Q: The target is a bacterial DUF1579 domain-containing protein.

Its sequence is: MIQLFAVADDVPTGPTDDGRHDFDQLIGRWAVAHRRLRRRLAGDDTWDEFNGGCELKPLIGGLGNVDDNILELPEGAYRAAAIRLFDPVKRRWSIWWIDGRVLAFDAPVHGRFEDSVGTFIGDDTFEGRPIQVRFTWSDITADSARWQQAFSEDGGKNWELNWDMRFSRVG

The starting design is an 80-residue minibinder: SDDEEDEVLLEEFARELLSRYPGWEEDDDDPEYVEALDRLVATARRKREEFRAARAGGPDAMEAFALKIARDARDIIFDR

Folding the sequences together gives this model.
């Protein structure tokens, strides 16, 4: 059996925390300011800016979570979700993004937080070509957070930052 | 030839896939449509072995492949 939840005082206490509480500050509702590169891996320097919303809730008693997103593109809003699972043996998170326009799971990214920065990397394809994907979570406070995505076509030597989300807590 | 047959089938696949999404009315005189089609064909061509396997696997396998290509080519298919 995967470890049962700790007692009512299950608050992260620093070095004894294996990372399962890393996303706890992100629980709740957020307004999101998006910047997204218009054409990725194409040498484009044009960024689209749009707003959105995110609600993050725990799953599996905190060994997972889900977020539900609205992305308010000027040409039409769409929904997407992320699902995260913590592996207590490997002491890492896995994250799957789901674009509601396709209703398919992206390839997962894997990683952990170190020094309050979460870095998650996985293999994927983009327009039929192999890439690595990197998510970065940073600047997390009670009322703010930042998420970024980058792609690499060369095994992580060079990274194209192509999506930036700035979270502001709502209510 | 097999390569020529593949290209015909890839183009037919890409046209059908684009037709599922708003804003992609078939119009071979529209440069934006032609560019999207060419990029989508190239996307599927890079997964040629998977395309051939899906065709051999029947309609359900082809639908699964189509959804994978739509996800992989989302910058082409969806407004940005």
């Amino acid at each position: 059996m995967i470890q049962l939840f700790a007692v009512a005082d299950d608050v992260p206490t620093g070095p004894t925390d294996d990372g399962r509480h890393d996303f706890d500050q992100l629980i709740g509702r957020w307004a999101v300011a998006h910047r997204r590169l218009r054409r990725r891996l194409a040498g484009d320097d044009t960024w689209d800016e749009f707003n959105g919303g995110c609600e993050l809730k725990p799953l599996i008693g905190g060994l997972g979570n889900v977020d539900d997103n609205i992305l308010e593109l000027p040409e039409g809003a769409y929904r997407a979700a992320a699902i995260r699972l913590f592996d207590p043996v490997k002491r890492r998170w896995s994250i799957w993004w789901i674009d509601g326009r396709v209703l398919a799971f992206d390839a997962p990214v894997h990683g952990r937080f170190e020094d309050s920065v979460g870095t998650f990397i996985g293999d994927d394809t983009f327009e039929g070509r192999p890439i690595q994907v990197r998510f970065t979570w940073s600047d997390i406070t009670a009322d703010s957070a930042r998420w970024q995505q980058a792609f690499s076509e060369d095994g992580g030597k060079n990274w194209e930052l192509n999506w930036d989300m700035r979270f502001s807590r709502v209510g | 030839s097999d390569d020529e047959e593949d290209e015909v089938l890839l183009e037919e696949f890409a046209r059908e896939l684009l037709s599922r999404y708003p804003g992609w009315e078939e119009d071979d005189d529209d440069p934006e449509y032609v560019e999207a089609l060419d990029r989508l064909v190239a996307t599927a061509r890079r997964k040629r072995e998977e395309f051939r396997a899906a065709r051999a696997g029947g309609p359900d396998a082809m639908e699964a492949f189509a959804l994978k290509i739509a996800r992989d080519a989302r910058d082409i298919i969806f407004d940005r």

A: Every structure and every effect on binding discussed here is a computer prediction, not a measurement.

Q: What does E35D, in the binder's helix 2, do?

A: It gives a better predicted binder, which becomes the running best. Binder E35 forms a salt bridge with target R39, whereas aspartate, one carbon shorter, only grazes that arginine. Elsewhere, binder R71 gains a contact with target A104, and binder R80 leaves target R38. These shifts don't clearly explain why giving up a salt bridge helps.

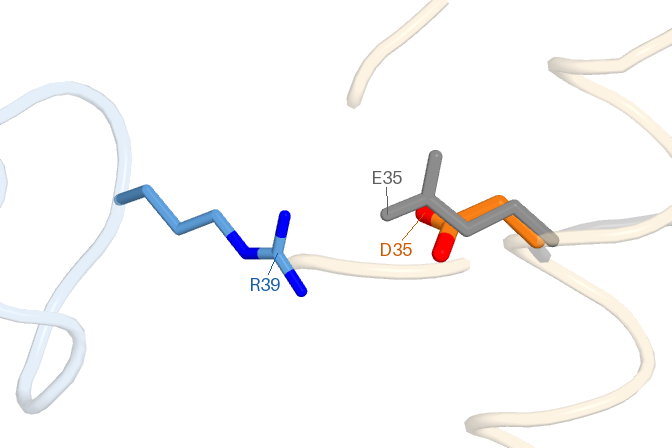
E35D beside target R39, with the old side chain in gray, the new one in orange and the target residue in blue. Dashes in these pictures mark polar contacts in a single prediction; a bond that most other predictions lack is treated as absent in the text.

Q: With D35 in place, how does R39W, on the same binder helix, fare?

A: It ranks far worse and is dropped. The binder's R39 forms a salt bridge with target E127, despite lying near another positive charge, the target's own R39. With tryptophan, the model cannot place the binder reliably. Losing the charge pair and adding a bulky ring are both possible causes.

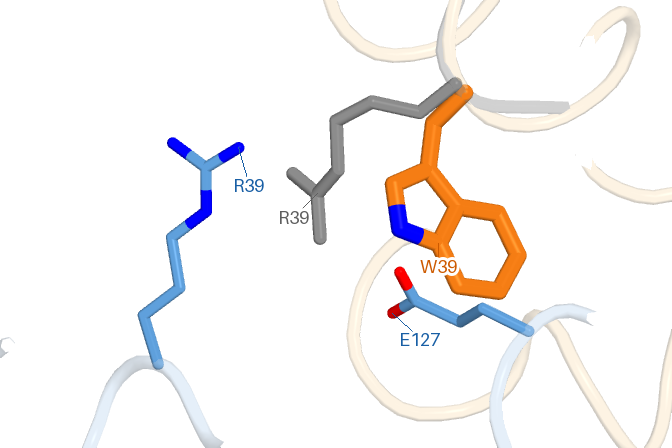
R39W, with the variant overlaid on the earlier design's pose, near target R39 and E127.

Q: What about T43I, a turn further along helix 2?

A: That mutation is computed to be unfavorable, so T43 stays. Both side chains rest against target E127, but isoleucine puts hydrocarbon in place of a hydroxyl, which may suit a charged neighbor less well. Binder R46 also loses its packing with target R129, binder R71 loses target A104, and binder D79 comes near the similarly negative target E75.

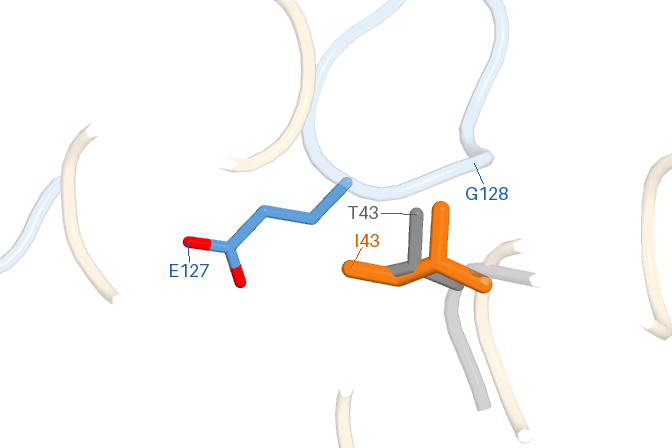
T43I with target E127 and G128.

Q: Over on the binder's helix 4, what comes of I76H?

A: By the model, this variant is much less likely to bind, and I76 is kept. The isoleucine lies against target E127, offering it a nonpolar surface. The histidine variant has no dependable bound arrangement, so it is only an inference that a flat, polar ring cannot supply the same fit.

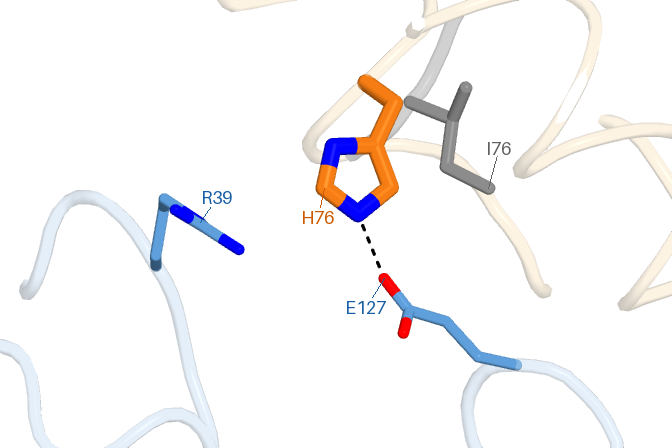
I76H with target R39 and E127.

Q: And F78L, near the end of that helix?

A: The modelled interaction is essentially unchanged, and the running best keeps F78. The phenylalanine ring touches target R101 and V102, while the smaller leucine reaches only R101. This suggests that neither an aromatic ring nor the V102 contact is essential at this position.

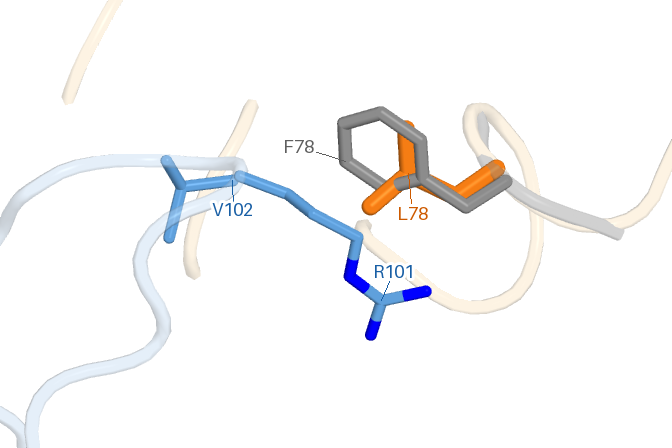
F78L with target R101 and V102.

Q: Back at binder position 39, how does R39L do?

A: It is a poorer predicted binder and is set aside. The salt bridge to target E127 disappears, leucine finds no lasting partner on the target, and binder R71 slips off target A104. Removing a positive charge near target R39 apparently doesn't make up for the lost pairing.

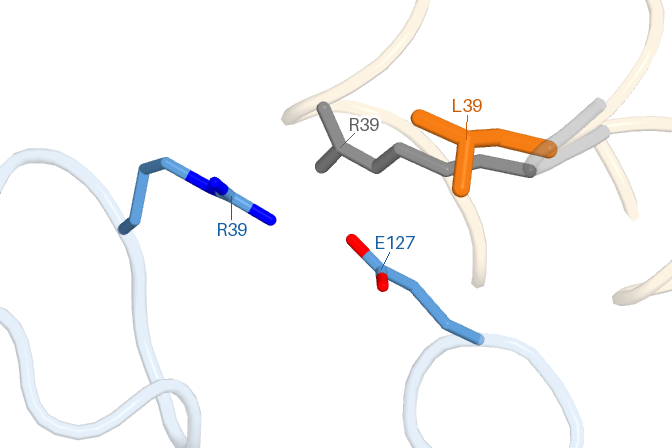
Binder R39L with target R39 and E127.

Q: What happens with R46E, in the binder's helix 2?

A: The modelled interaction gets much weaker, so R46 remains. Arginine donates a hydrogen bond to the backbone of target E127 and lies along target G128 and R129. Glutamate cannot donate that bond and retains only the G128 contact. A negative charge might seem suited to target R129, but no salt bridge forms there. One does appear between binder D79 and target R36, without rescuing the variant.

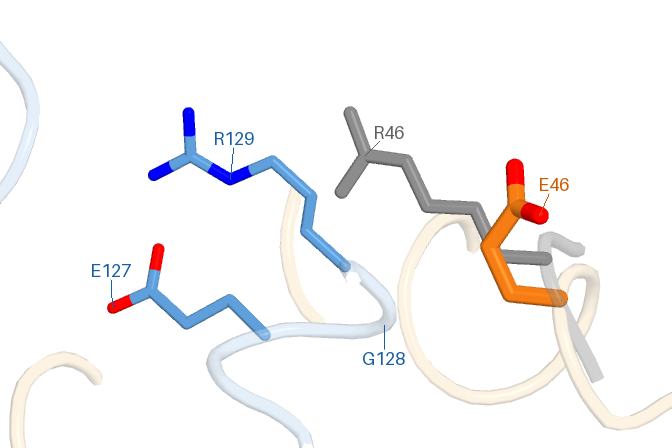
R46E with target E127, G128 and R129.

Q: How about the same exchange at binder position 39, R39E?

A: It is computed to be strongly unfavorable and is not carried forward. The model settles on no trustworthy placement for this binder. In principle glutamate could pair with target R39, but it would also face target E127, the arginine's former partner. Turning that attraction into repulsion would fit a result poorer than that of neutral leucine.

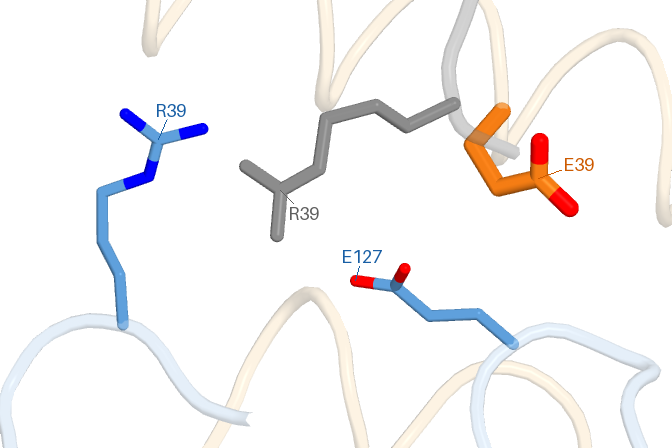
Binder R39E with target R39 and E127.

Q: One variant combines R46N in helix 2 with A70F in helix 4. How does it compare?

A: It ranks far worse than the running best, and neither mutation is kept. Binder N46 still hydrogen-bonds to the backbone of target E127 and touches G128, but no longer reaches R129. Binder F70 leans on target V102, which alanine hardly meets, and binder D35 gains a salt bridge with target R39.

Meanwhile, binder K47 loses its hydrogen bond to target T125, and binder R71 stops packing against target A104 and D106. The blame can't be assigned to either mutation alone.

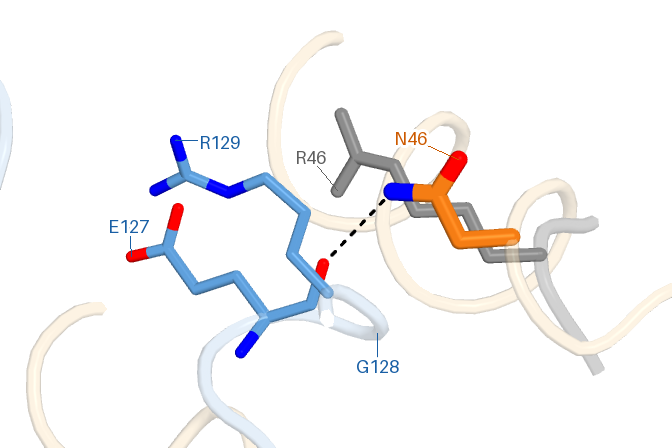
R46N with target E127, G128 and R129.

Q: What about T43A together with R46K, both in helix 2?

A: The pair makes a much poorer predicted binder and is discarded. Binder A43 still touches target E127. Binder K46 preserves the positive charge but contacts only target G128, losing R129 and the hydrogen bond to E127's backbone. Binder R71 and R74 also lose packing with target A104 and D99, respectively. Arginine's reach and broad hydrogen-bonding tip may matter more than its charge, although T43A could contribute too.

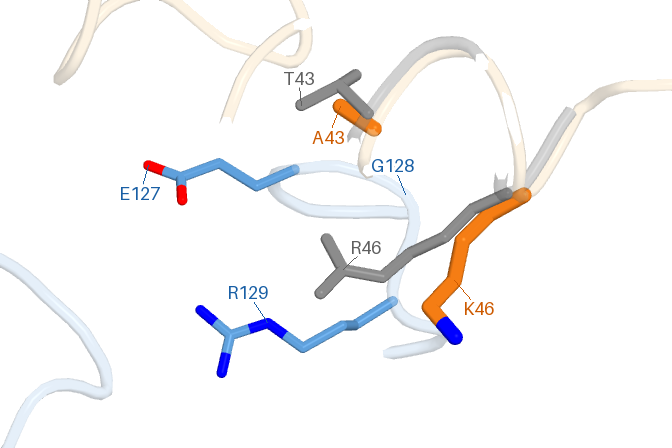
R46K and T43A with target E127, G128 and R129.

Q: What does D75H do in helix 4?

A: The modelled interaction gets stronger, and this variant is the new running best. Binder D75 forms a salt bridge with target R40 and touches F126, but it also sits near the negative target E127. Histidine hydrogen-bonds to R40 and packs against both R40 and F126. It plausibly helps by keeping those partners while removing the repulsion.

In addition, binder D35 forms a salt bridge with target R39, and binder R74 gains contact with target V102, though it also nears the positive target R101.

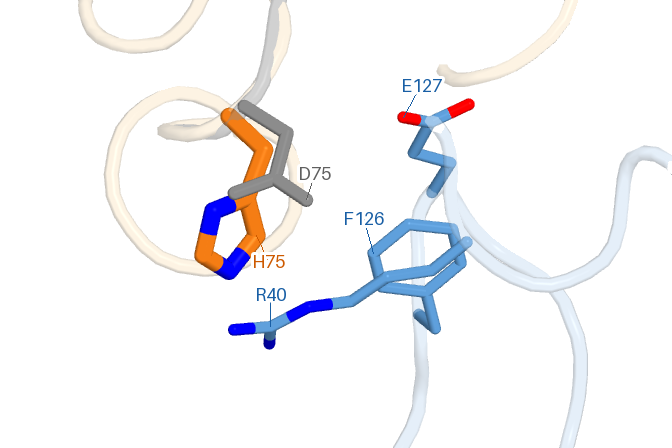
D75H with target R40, F126 and E127.

Q: Now that the binder carries D35 and H75, how does T43I fare?

A: It is computed to be highly unfavorable, and threonine stays. Isoleucine again rests on target E127, and this time binder D72 loses its packing against target T125. Both backgrounds point to a preference for the smaller, polar threonine, but the contacts don't explain so large a drop.

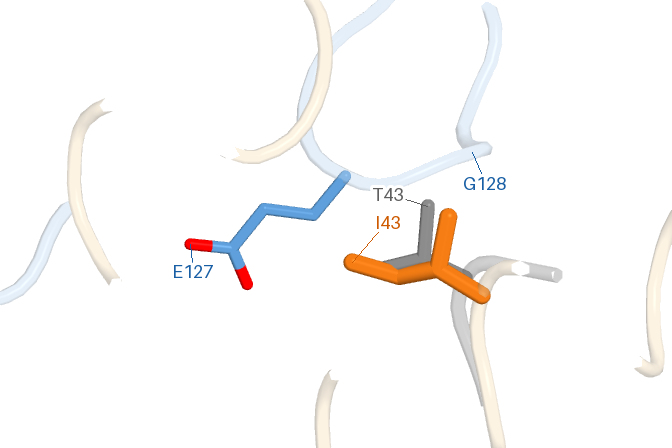
T43I shown beside target E127 and G128.

Q: And F78I in helix 4?

A: The model makes this variant far less likely to bind, so F78 is retained. Isoleucine touches target R101 and adds a hydrogen bond to it through the binder's backbone, but loses target V102. Binder R71 also parts from target A104, and binder R74 loses packing with target D99 while moving away from R101.

Leucine loses V102 at no evident cost, so that loss alone is an unlikely cause. Isoleucine branches close to the backbone and may disturb the helix, although the two mutations are made in different backgrounds.

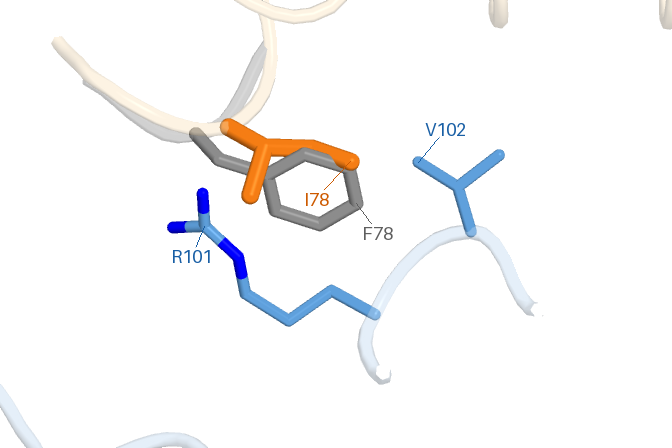
F78I with target R101 and V102.

Q: What is the result of D35E in helix 2 combined with A70I in helix 4?

A: The combination ranks better and becomes the running best. Binder position 35 returns to its original glutamate, keeping the salt bridge with target R39. Binder I70 settles against target V102, a natural nonpolar pairing that alanine is almost too short to make. Binder D72 gains a hydrogen bond to the backbone of target F126, binder R46 no longer holds its charge close to target R129, and binder R39 stops packing against target R39.

The added nonpolar contact is a reasonable explanation, but neither mutation is tested alone in this background.

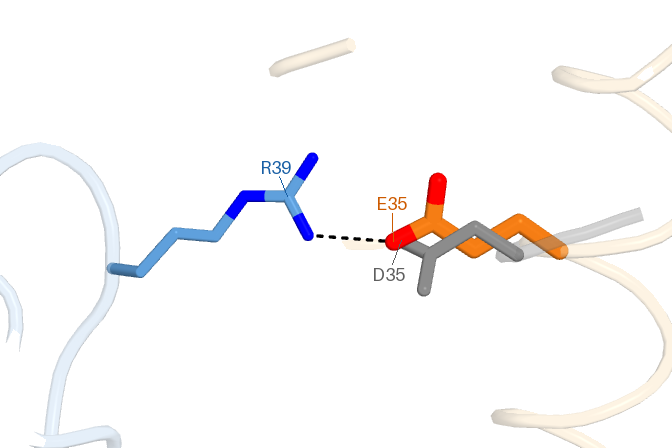
D35E with target R39.

Q: From there, what does E35F do in helix 2?

A: It yields a poorer predicted binder, so E35 stays. Phenylalanine lies against target R39 but cannot form glutamate's salt bridge. Binder K47 also loses its hydrogen bond to target T125, and the charge of binder R46 is again near target R129. An acidic partner seems to suit target R39 better than an aromatic one.

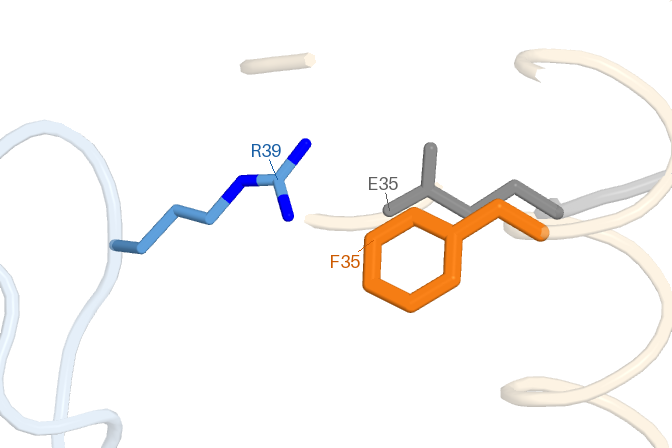
E35F with target R39.

Q: Which design is the best overall?

A: It is the one carrying A70I and D75H, with position 35 back at glutamate. It ranks far better than the start, and its interface is predicted with confidence.

Its sequence is: SDDEEDEVLLEEFARELLSRYPGWEEDDDDPEYVEALDRLVATARRKREEFRAARAGGPDAMEAFALKIIRDARHIIFDR

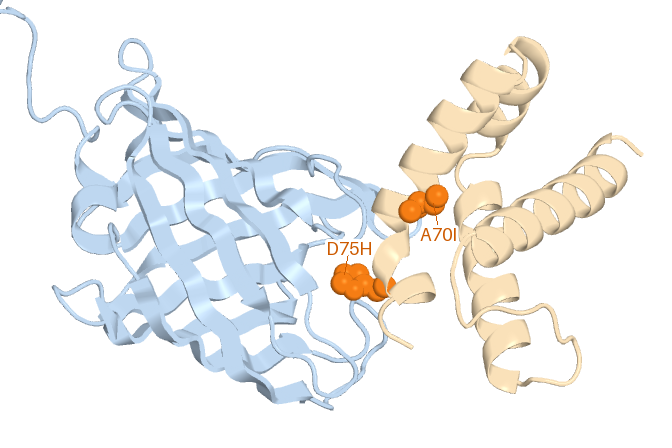
The whole final complex, with the target in pale blue, the binder in pale orange and the side chains changed by A70I and D75H as orange spheres.

Q: What does this target want from a binder?

A: The predictions favor a binder that surrounds the target stretch from T125 to R129, especially E127. On binder helix 2, that means arginine at 39 for the salt bridge to E127, a small polar threonine at 43, and arginine at 46 to bond with E127's backbone and lie along G128 and R129. Nonpolar binder I76 meets E127 from helix 4. Binder D72 hydrogen-bonds along this stretch and binder K47 bonds to T125, though neither is varied.

Beside that center, the model favors histidine over aspartate at binder 75, against target R40 and F126, and an acidic residue at binder 35, facing target R39. Nonpolar side chains suit the target's R101 and V102 loop: isoleucine at binder 70, supported only as part of a pair, and phenylalanine or perhaps leucine at 78. Further salt bridges, untested by mutation, join binder R71 to target D106 and D124, binder R74 to target D99 and D106, and binder D79 to target R36 and R101.

On the binder, the predictions argue against replacing the arginine at 39 or 46, and against isoleucine at 43 or 78, histidine at 76 and phenylalanine at 35.